Interviewer: The target is a DUF3928 domain-containing protein, with the sequence: MYTLKIVSDREALYQFASYVRVVQGVEDVYVEVGEPLYEHPLMKFYVHIKLKETYEQHKALQEIARLVELGRFTYVHYRNDEIEEAFEAVKYESFKK

The starting minibinder is: GPPPSLMSIVNLLLHLYIKVVAMRNAGVSPARIRRAADRRVALARRLLKRSPRNGRPLRRILERAFDRYERTGDVDVLFRAASEVGDAIADD

Predicted starting complex, target first:
Amino acid sequence: MYTLKIVSDREALYQFASYVRVVQGVEDVYVEVGEPLYEHPLMKFYVHIKLKETYEQHKALQEIARLVELGRFTYVHYRNDEIEEAFEAVKYESFKK
Amino acid sequence: GPPPSLMSIVNLLLHLYIKVVAMRNAGVSPARIRRAADRRVALARRLLKRSPRNGRPLRRILERAFDRYERTGDVDVLFRAASEVGDAIADD
């Protein structure tokens, strides 16, 4: 499961989430509302996306990338804990060499 | 941990692409985007060295894309290569 932290207005965020929910290979989408930011109407949202393990996840990611590209977001931060752990493991091994 | 598969590296590159596109849309400078991407590409490249070498020339597609990214900073090359390799694995 991975999380997009998005700063946008509510309408743009829920439109994005609704499109992601129908992407083939997406198992679940959960939207968590964060605290408002400095400038109304912008809000912080956490969009948690779970991909089906048995589906070609890269195809789902290709479509999600298109949706992010078309979105009118002020800020998007990608986070995937499983991927970050993999990158940290490789980084640690690099220091040993 | 277990050695990464080519598909896992494909997925890492697609996640990186999503991050880069998001940074572009947010108006982050090309230089800052390049620095953030370079670090993750370097790690993905090291993961590729650890992946199993059997089977297909798909590894070569990724290696060439990494080389081209290093020269140009063009993340779209990584997206296209990752997509090509992922599609080839899935169609098998």

Every structure and binding outcome here is a computed prediction, with no experimental measurement behind it.

What happens in the first trial, with K19A+D87L in the binder?

Designer: Predicted binding is much weaker, so the starting design remains the reference, the best so far and the base for new changes. Binder D87 hydrogen-bonds to target H58, which a leucine side chain cannot do, while K19 only grazes target H77 and Y78. The variant has no reliable placement, and neither change can be blamed alone.

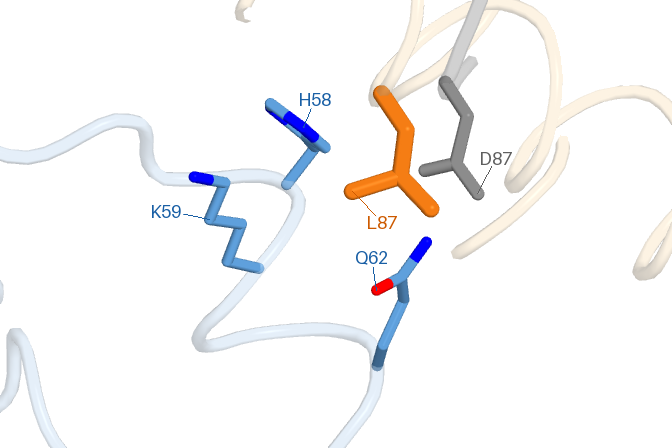
D87L beside target H58, K59 and Q62, with the old side chain gray, the new one orange and target residues blue. Only one of the repeated predictions is pictured each time, with dashes for its possible hydrogen bonds; some don't hold up in repeat predictions, and the text doesn't count them.

Interviewer: What does reversing a charge with R50D do?

Designer: It is predicted to be harmless but no gain, and the reference stays. The salt bridge to target E93 goes, while binder D87 gains one to target K59. The original bridge may be dispensable, or its loss offset.

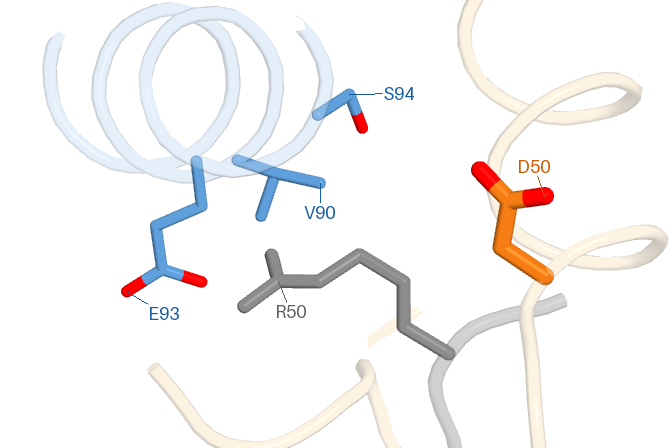
R50D with target V90, E93 and S94.

Interviewer: And M7Y+N25V+A90E?

Designer: This design is far more likely to bind, by the model, and becomes the reference. Methionine only rested against target H58; tyrosine also lies against Y55 and hydrogen-bonds to H58 and the nearby target backbone. V25 trades hydrogen bonds with the backbone of target V68 and E69 for nonpolar contact with F73 and V76. E90 forms a salt bridge with target K59. This trial cannot divide the credit.

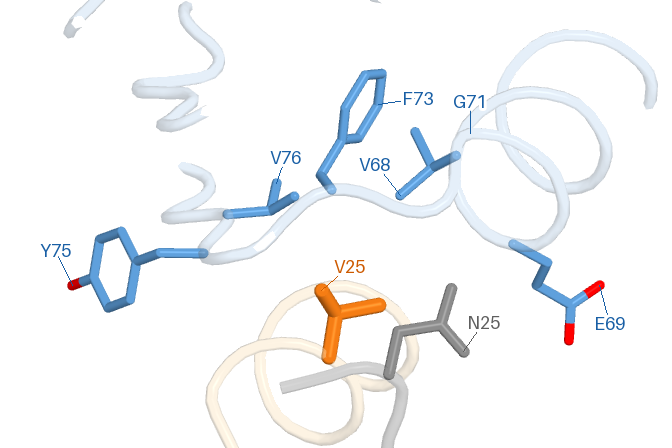
N25V among target V68, E69, F73 and V76.

Interviewer: How does A26G+D87M fare?

Designer: The pair is predicted to be very harmful, and no dependable complex emerges. Glycine removes the methyl group touching target Y75 and may loosen the first helix, while methionine lacks the carboxylate that bonds to target H58. Either could matter.

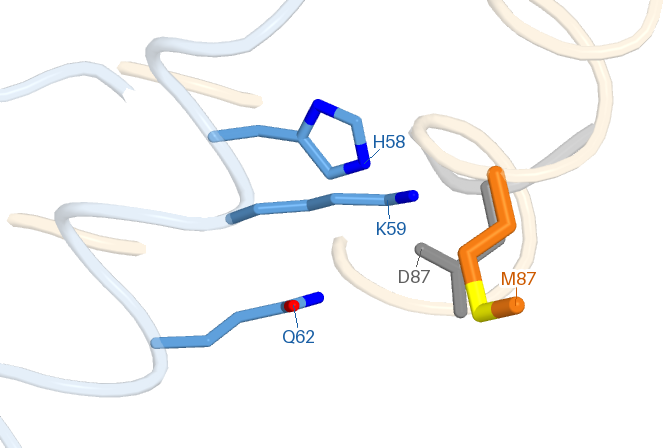
D87M laid onto the earlier design's pose, near target H58, K59 and Q62.

Interviewer: What about A22L+L43P?

Designer: Predicted binding is far weaker, with the binder's position uncertain. A22 sits against target V76, where leucine may not fit. L43 covers target F87 and V90, and proline would probably distort the second helix that carries it.

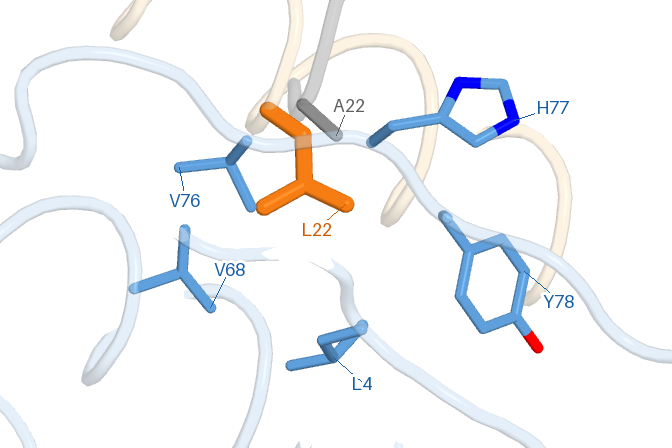
A22L near target V68, V76 and Y78.

Interviewer: What comes of H15N+R46G?

Designer: It is less likely to bind, by the model. Asparagine keeps histidine's contacts, including the hydrogen bond to target Y78, and R46 only skimmed the target. Binder K19 loses contact with Y78, and glycine may destabilize the helix, but the contacts give no clear cause.

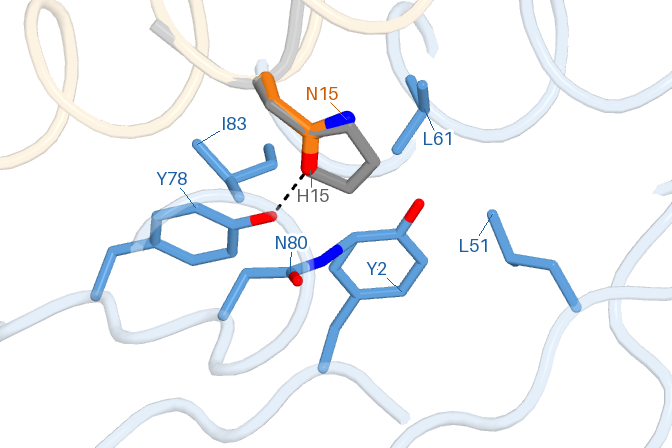
H15N with target Y2, L61, Y78 and I83.

Interviewer: And Y7M+D87Y?

Designer: Together they are predicted to be strongly harmful. Both new side chains touch target H58, but the hydrogen bonds from both positions vanish, as do those from binder N11. Simply covering this polar patch seems insufficient.

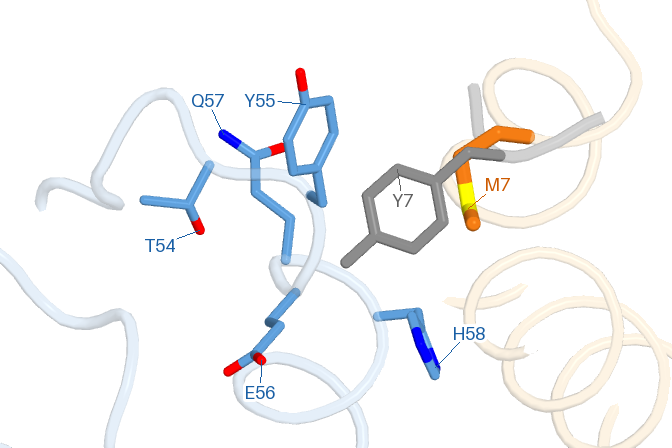
Y7M beside the target stretch from T54 to H58.

Interviewer: What does G86L do on its own?

Designer: It makes predicted binding much weaker. Glycine's backbone hydrogen-bonds to target H58; leucine leans on that residue without the bond, and binder Y7 loses hydrogen bonds to the target backbone. A bulky side chain here probably holds the surfaces apart.

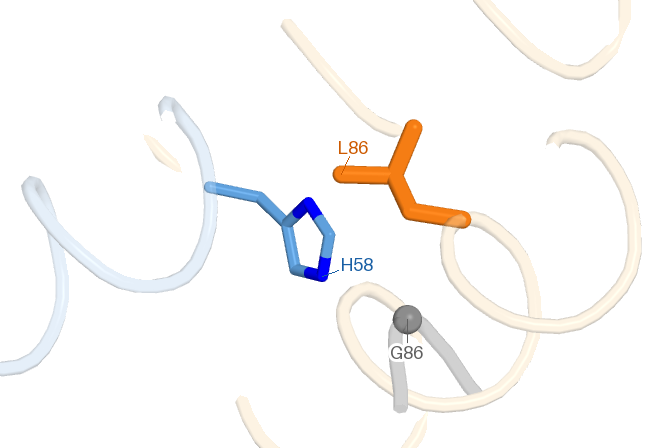
G86L next to target H58.

Interviewer: How about L14F+H15S+V21I?

Designer: By the model, that design is much less likely to bind. F14 keeps leucine's partners, and I21 exchanges target V68 for A65. Serine loses histidine's hydrogen bond to target Y78 and its reach to Y2, L61 and I83. That looks costly, though this trial does not isolate it.

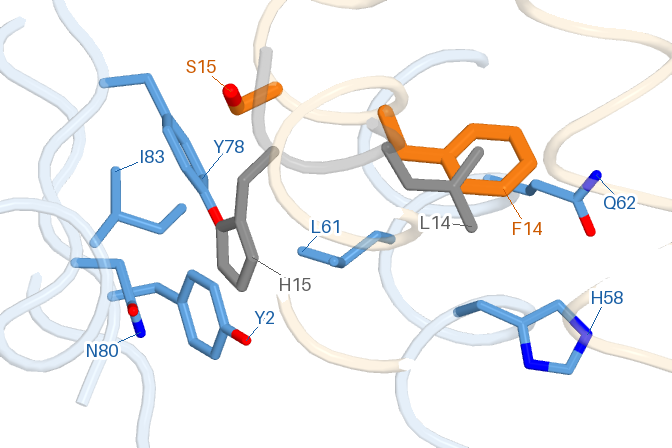
H15S and L14F with target Y2, H58, L61, Q62, Y78 and I83.

Interviewer: What happens with I18Y?

Designer: The change is predicted to be very harmful, leaving no trustworthy arrangement of the chains. Isoleucine nestles among target L61, I64, A65 and Y78. A large ring with a polar tip is probably too much for that mostly nonpolar space.

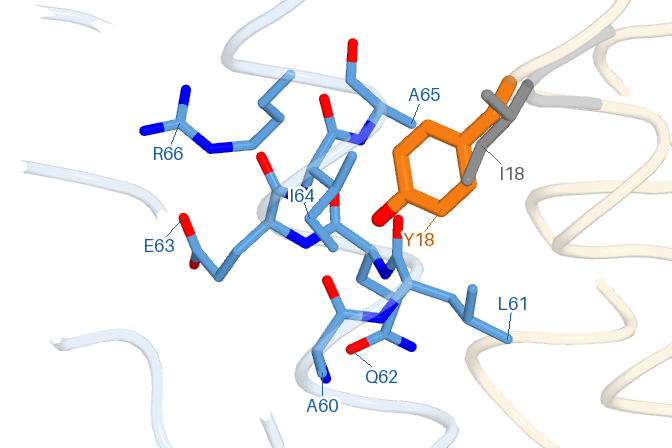
I18Y laid onto the earlier design's pose, near target L61, I64 and A65.

Interviewer: And N11V+E90A?

Designer: Predicted binding is stronger, and both changes enter the reference. Position 11 gives up hydrogen bonds to target Q57 and H58, and position 90, alanine again, loses its salt bridge to target K59. Both now only brush the target, so the contacts don't explain the gain. Perhaps those polar groups cost more to strip of water than their bonds repaid.

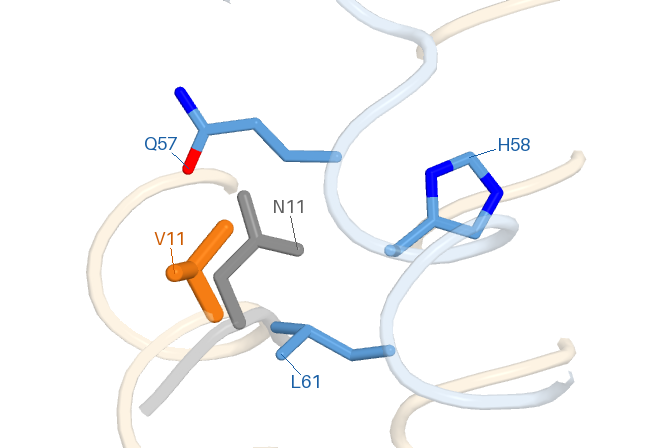
N11V with target Q57, H58 and L61.

Interviewer: What does Y7M do alone?

Designer: It is predicted to be harmful. Methionine still touches target H58, but loses tyrosine's hydrogen bonds and its contact with Y55 and Q57. Binder I89 also parts from Y55. This isolates the value of tyrosine, which plausibly lies in combining a broad ring with a hydroxyl.

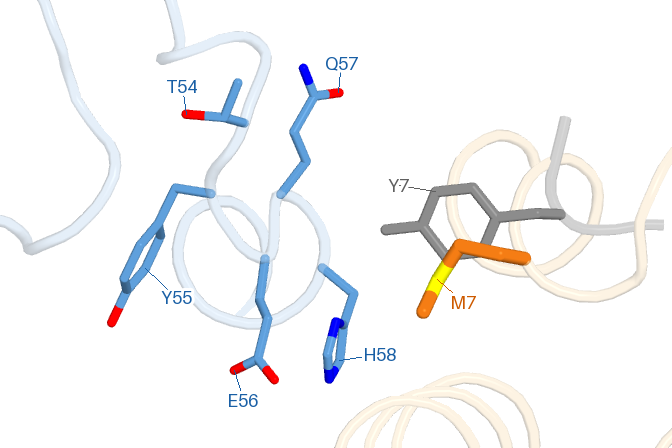
Y7M near target Y55, Q57 and H58.

Interviewer: How does Y7T+K19T+F79W turn out?

Designer: It is far less likely to bind, by the model, and cannot be placed with confidence. Threonine has a hydroxyl but probably lacks the reach to replace Y7. The other changes alter residues touching target Y78 and Q62, so the cause stays open.

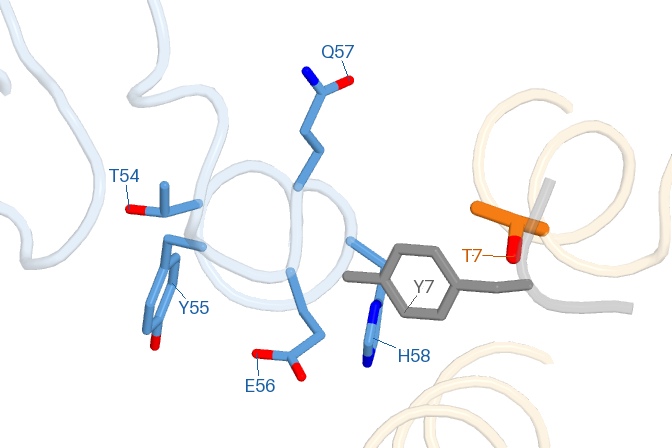
Y7T alongside target T54 through H58.

Interviewer: What about H15T?

Designer: Predicted binding becomes much weaker. In the reference, histidine fits among target Y2, L61, Y78 and I83 and hydrogen-bonds to Y78 and N80. Threonine merely touches Y78, as serine did. Both seem too short to fill the site and reach its polar partners.

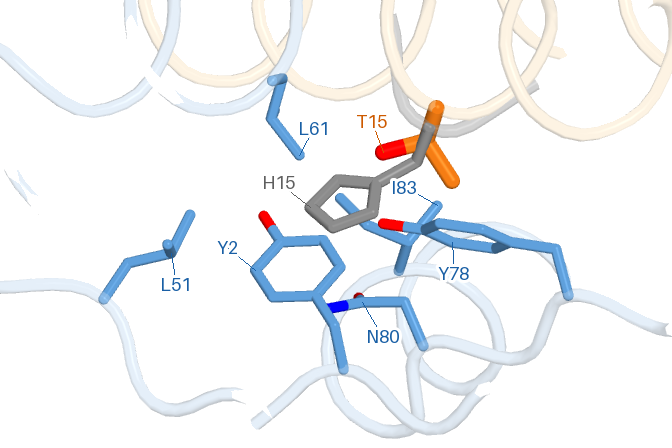
H15T among target Y2, L61, Y78, N80 and I83.

Interviewer: And Y7A+R40V?

Designer: These changes are predicted to be highly harmful, and the binder shifts on the target. Neither new residue keeps a steady contact. The tyrosine's bonds around target H58 disappear, along with the arginine's salt bridge to target E84 and its contact with F87.

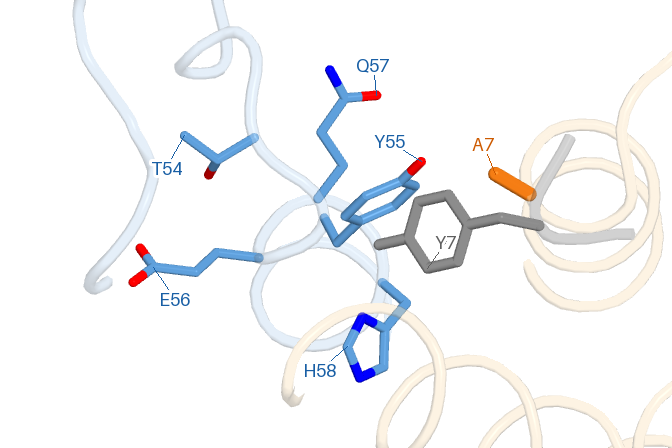
Y7A with target Y55, Q57 and H58.

Interviewer: What of Y7L+R40T, at the same positions?

Designer: Predicted binding is again far weaker. Leucine reaches target Y55 but makes no hydrogen bonds, and uncharged threonine only grazes target F87. Binder G86 also loses its bond to target H58, suggesting that positions 7 and 86 support each other.

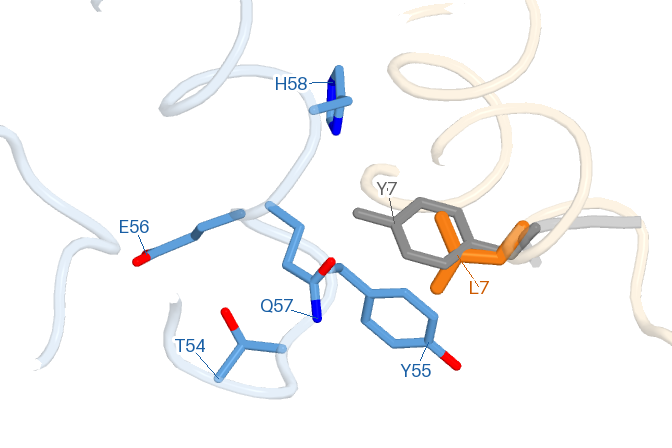
Y7L beside target T54 through H58.

Interviewer: How does G86Q+A90L do?

Designer: The model makes it much less likely to bind, with no convincing docked position. Both changes add bulk near target H58, where G86 bonds through its backbone. Crowding would fit the G86L result, although A90L may contribute.

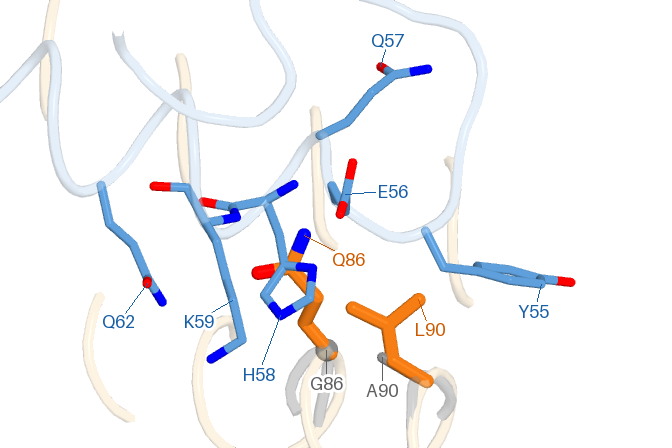
G86Q and A90L laid onto the earlier design's pose, near target Y55, H58 and K59.

Interviewer: And I18G+K19V?

Designer: The combination is predicted to be very harmful, and its bound arrangement is unclear. Glycine removes the side chain lying among target L61, I64, A65 and Y78, while valine shortens another that rests on Y78. An empty hollow or a less stable helix could be responsible.

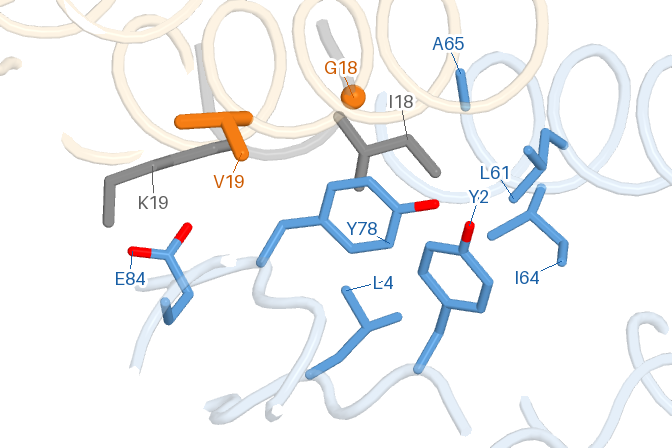
I18G and K19V with target L61, I64, A65 and Y78.

Interviewer: What does I18V do?

Designer: It is predicted to be helpful and joins the reference. Valine keeps target L61, A65 and Y78 but lets go of I64. Binder L14 gains contact with target Q62 as F79 loses it, and binder V21 reaches A65. A slightly smaller nonpolar residue may let the first helix settle better.

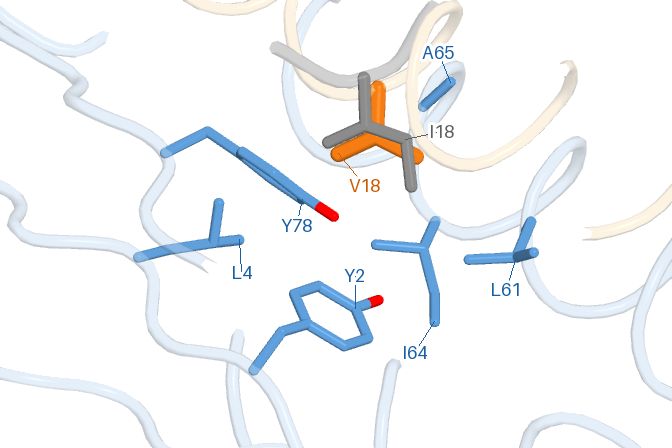
I18V among target L61, I64, A65 and Y78.

Interviewer: Which design is best overall?

Designer: The one carrying M7Y+N11V+I18V+N25V, with a confidently modelled interface and far stronger predicted binding than the start. Its sequence is: GPPPSLYSIVVLLLHLYVKVVAMRVAGVSPARIRRAADRRVALARRLLKRSPRNGRPLRRILERAFDRYERTGDVDVLFRAASEVGDAIADD

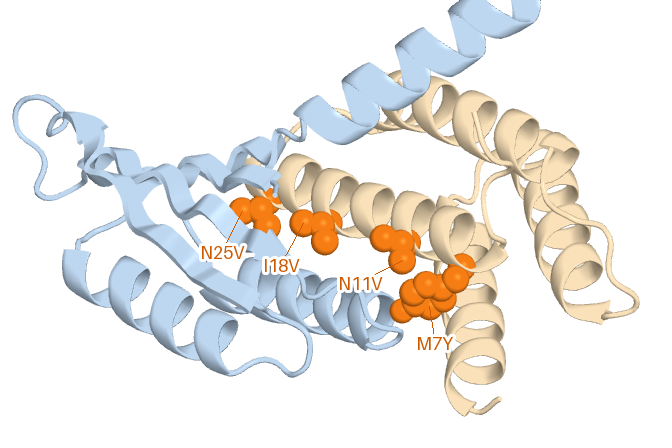
The whole final complex, with the target pale blue, the binder pale orange and side chains that differ from the start as orange spheres.

Interviewer: So what does this target want from a binder?

Designer: The predictions favor a close, hydrogen-bonded fit around target H58, with tyrosine at binder position 7 and glycine at 86. Aspartate at 87 probably belongs there too, though it is only ever changed alongside another residue. Near target L61 and Y78, they favor histidine at 15 and a compact nonpolar residue at 18, valine over isoleucine. The best design also keeps L43 against target F87 and V90, and R40 paired with target E84, though neither is tested alone.

The predictions argue against bulk at 86, tyrosine at 18, short side chains at 15 and giving up the tyrosine at 7. Less certainly, they discourage new glycines or prolines in the contacting helices. Not every polar contact needs preserving: the salt bridges to target E93 and K59 can each go in a design whose predicted binding is no weaker.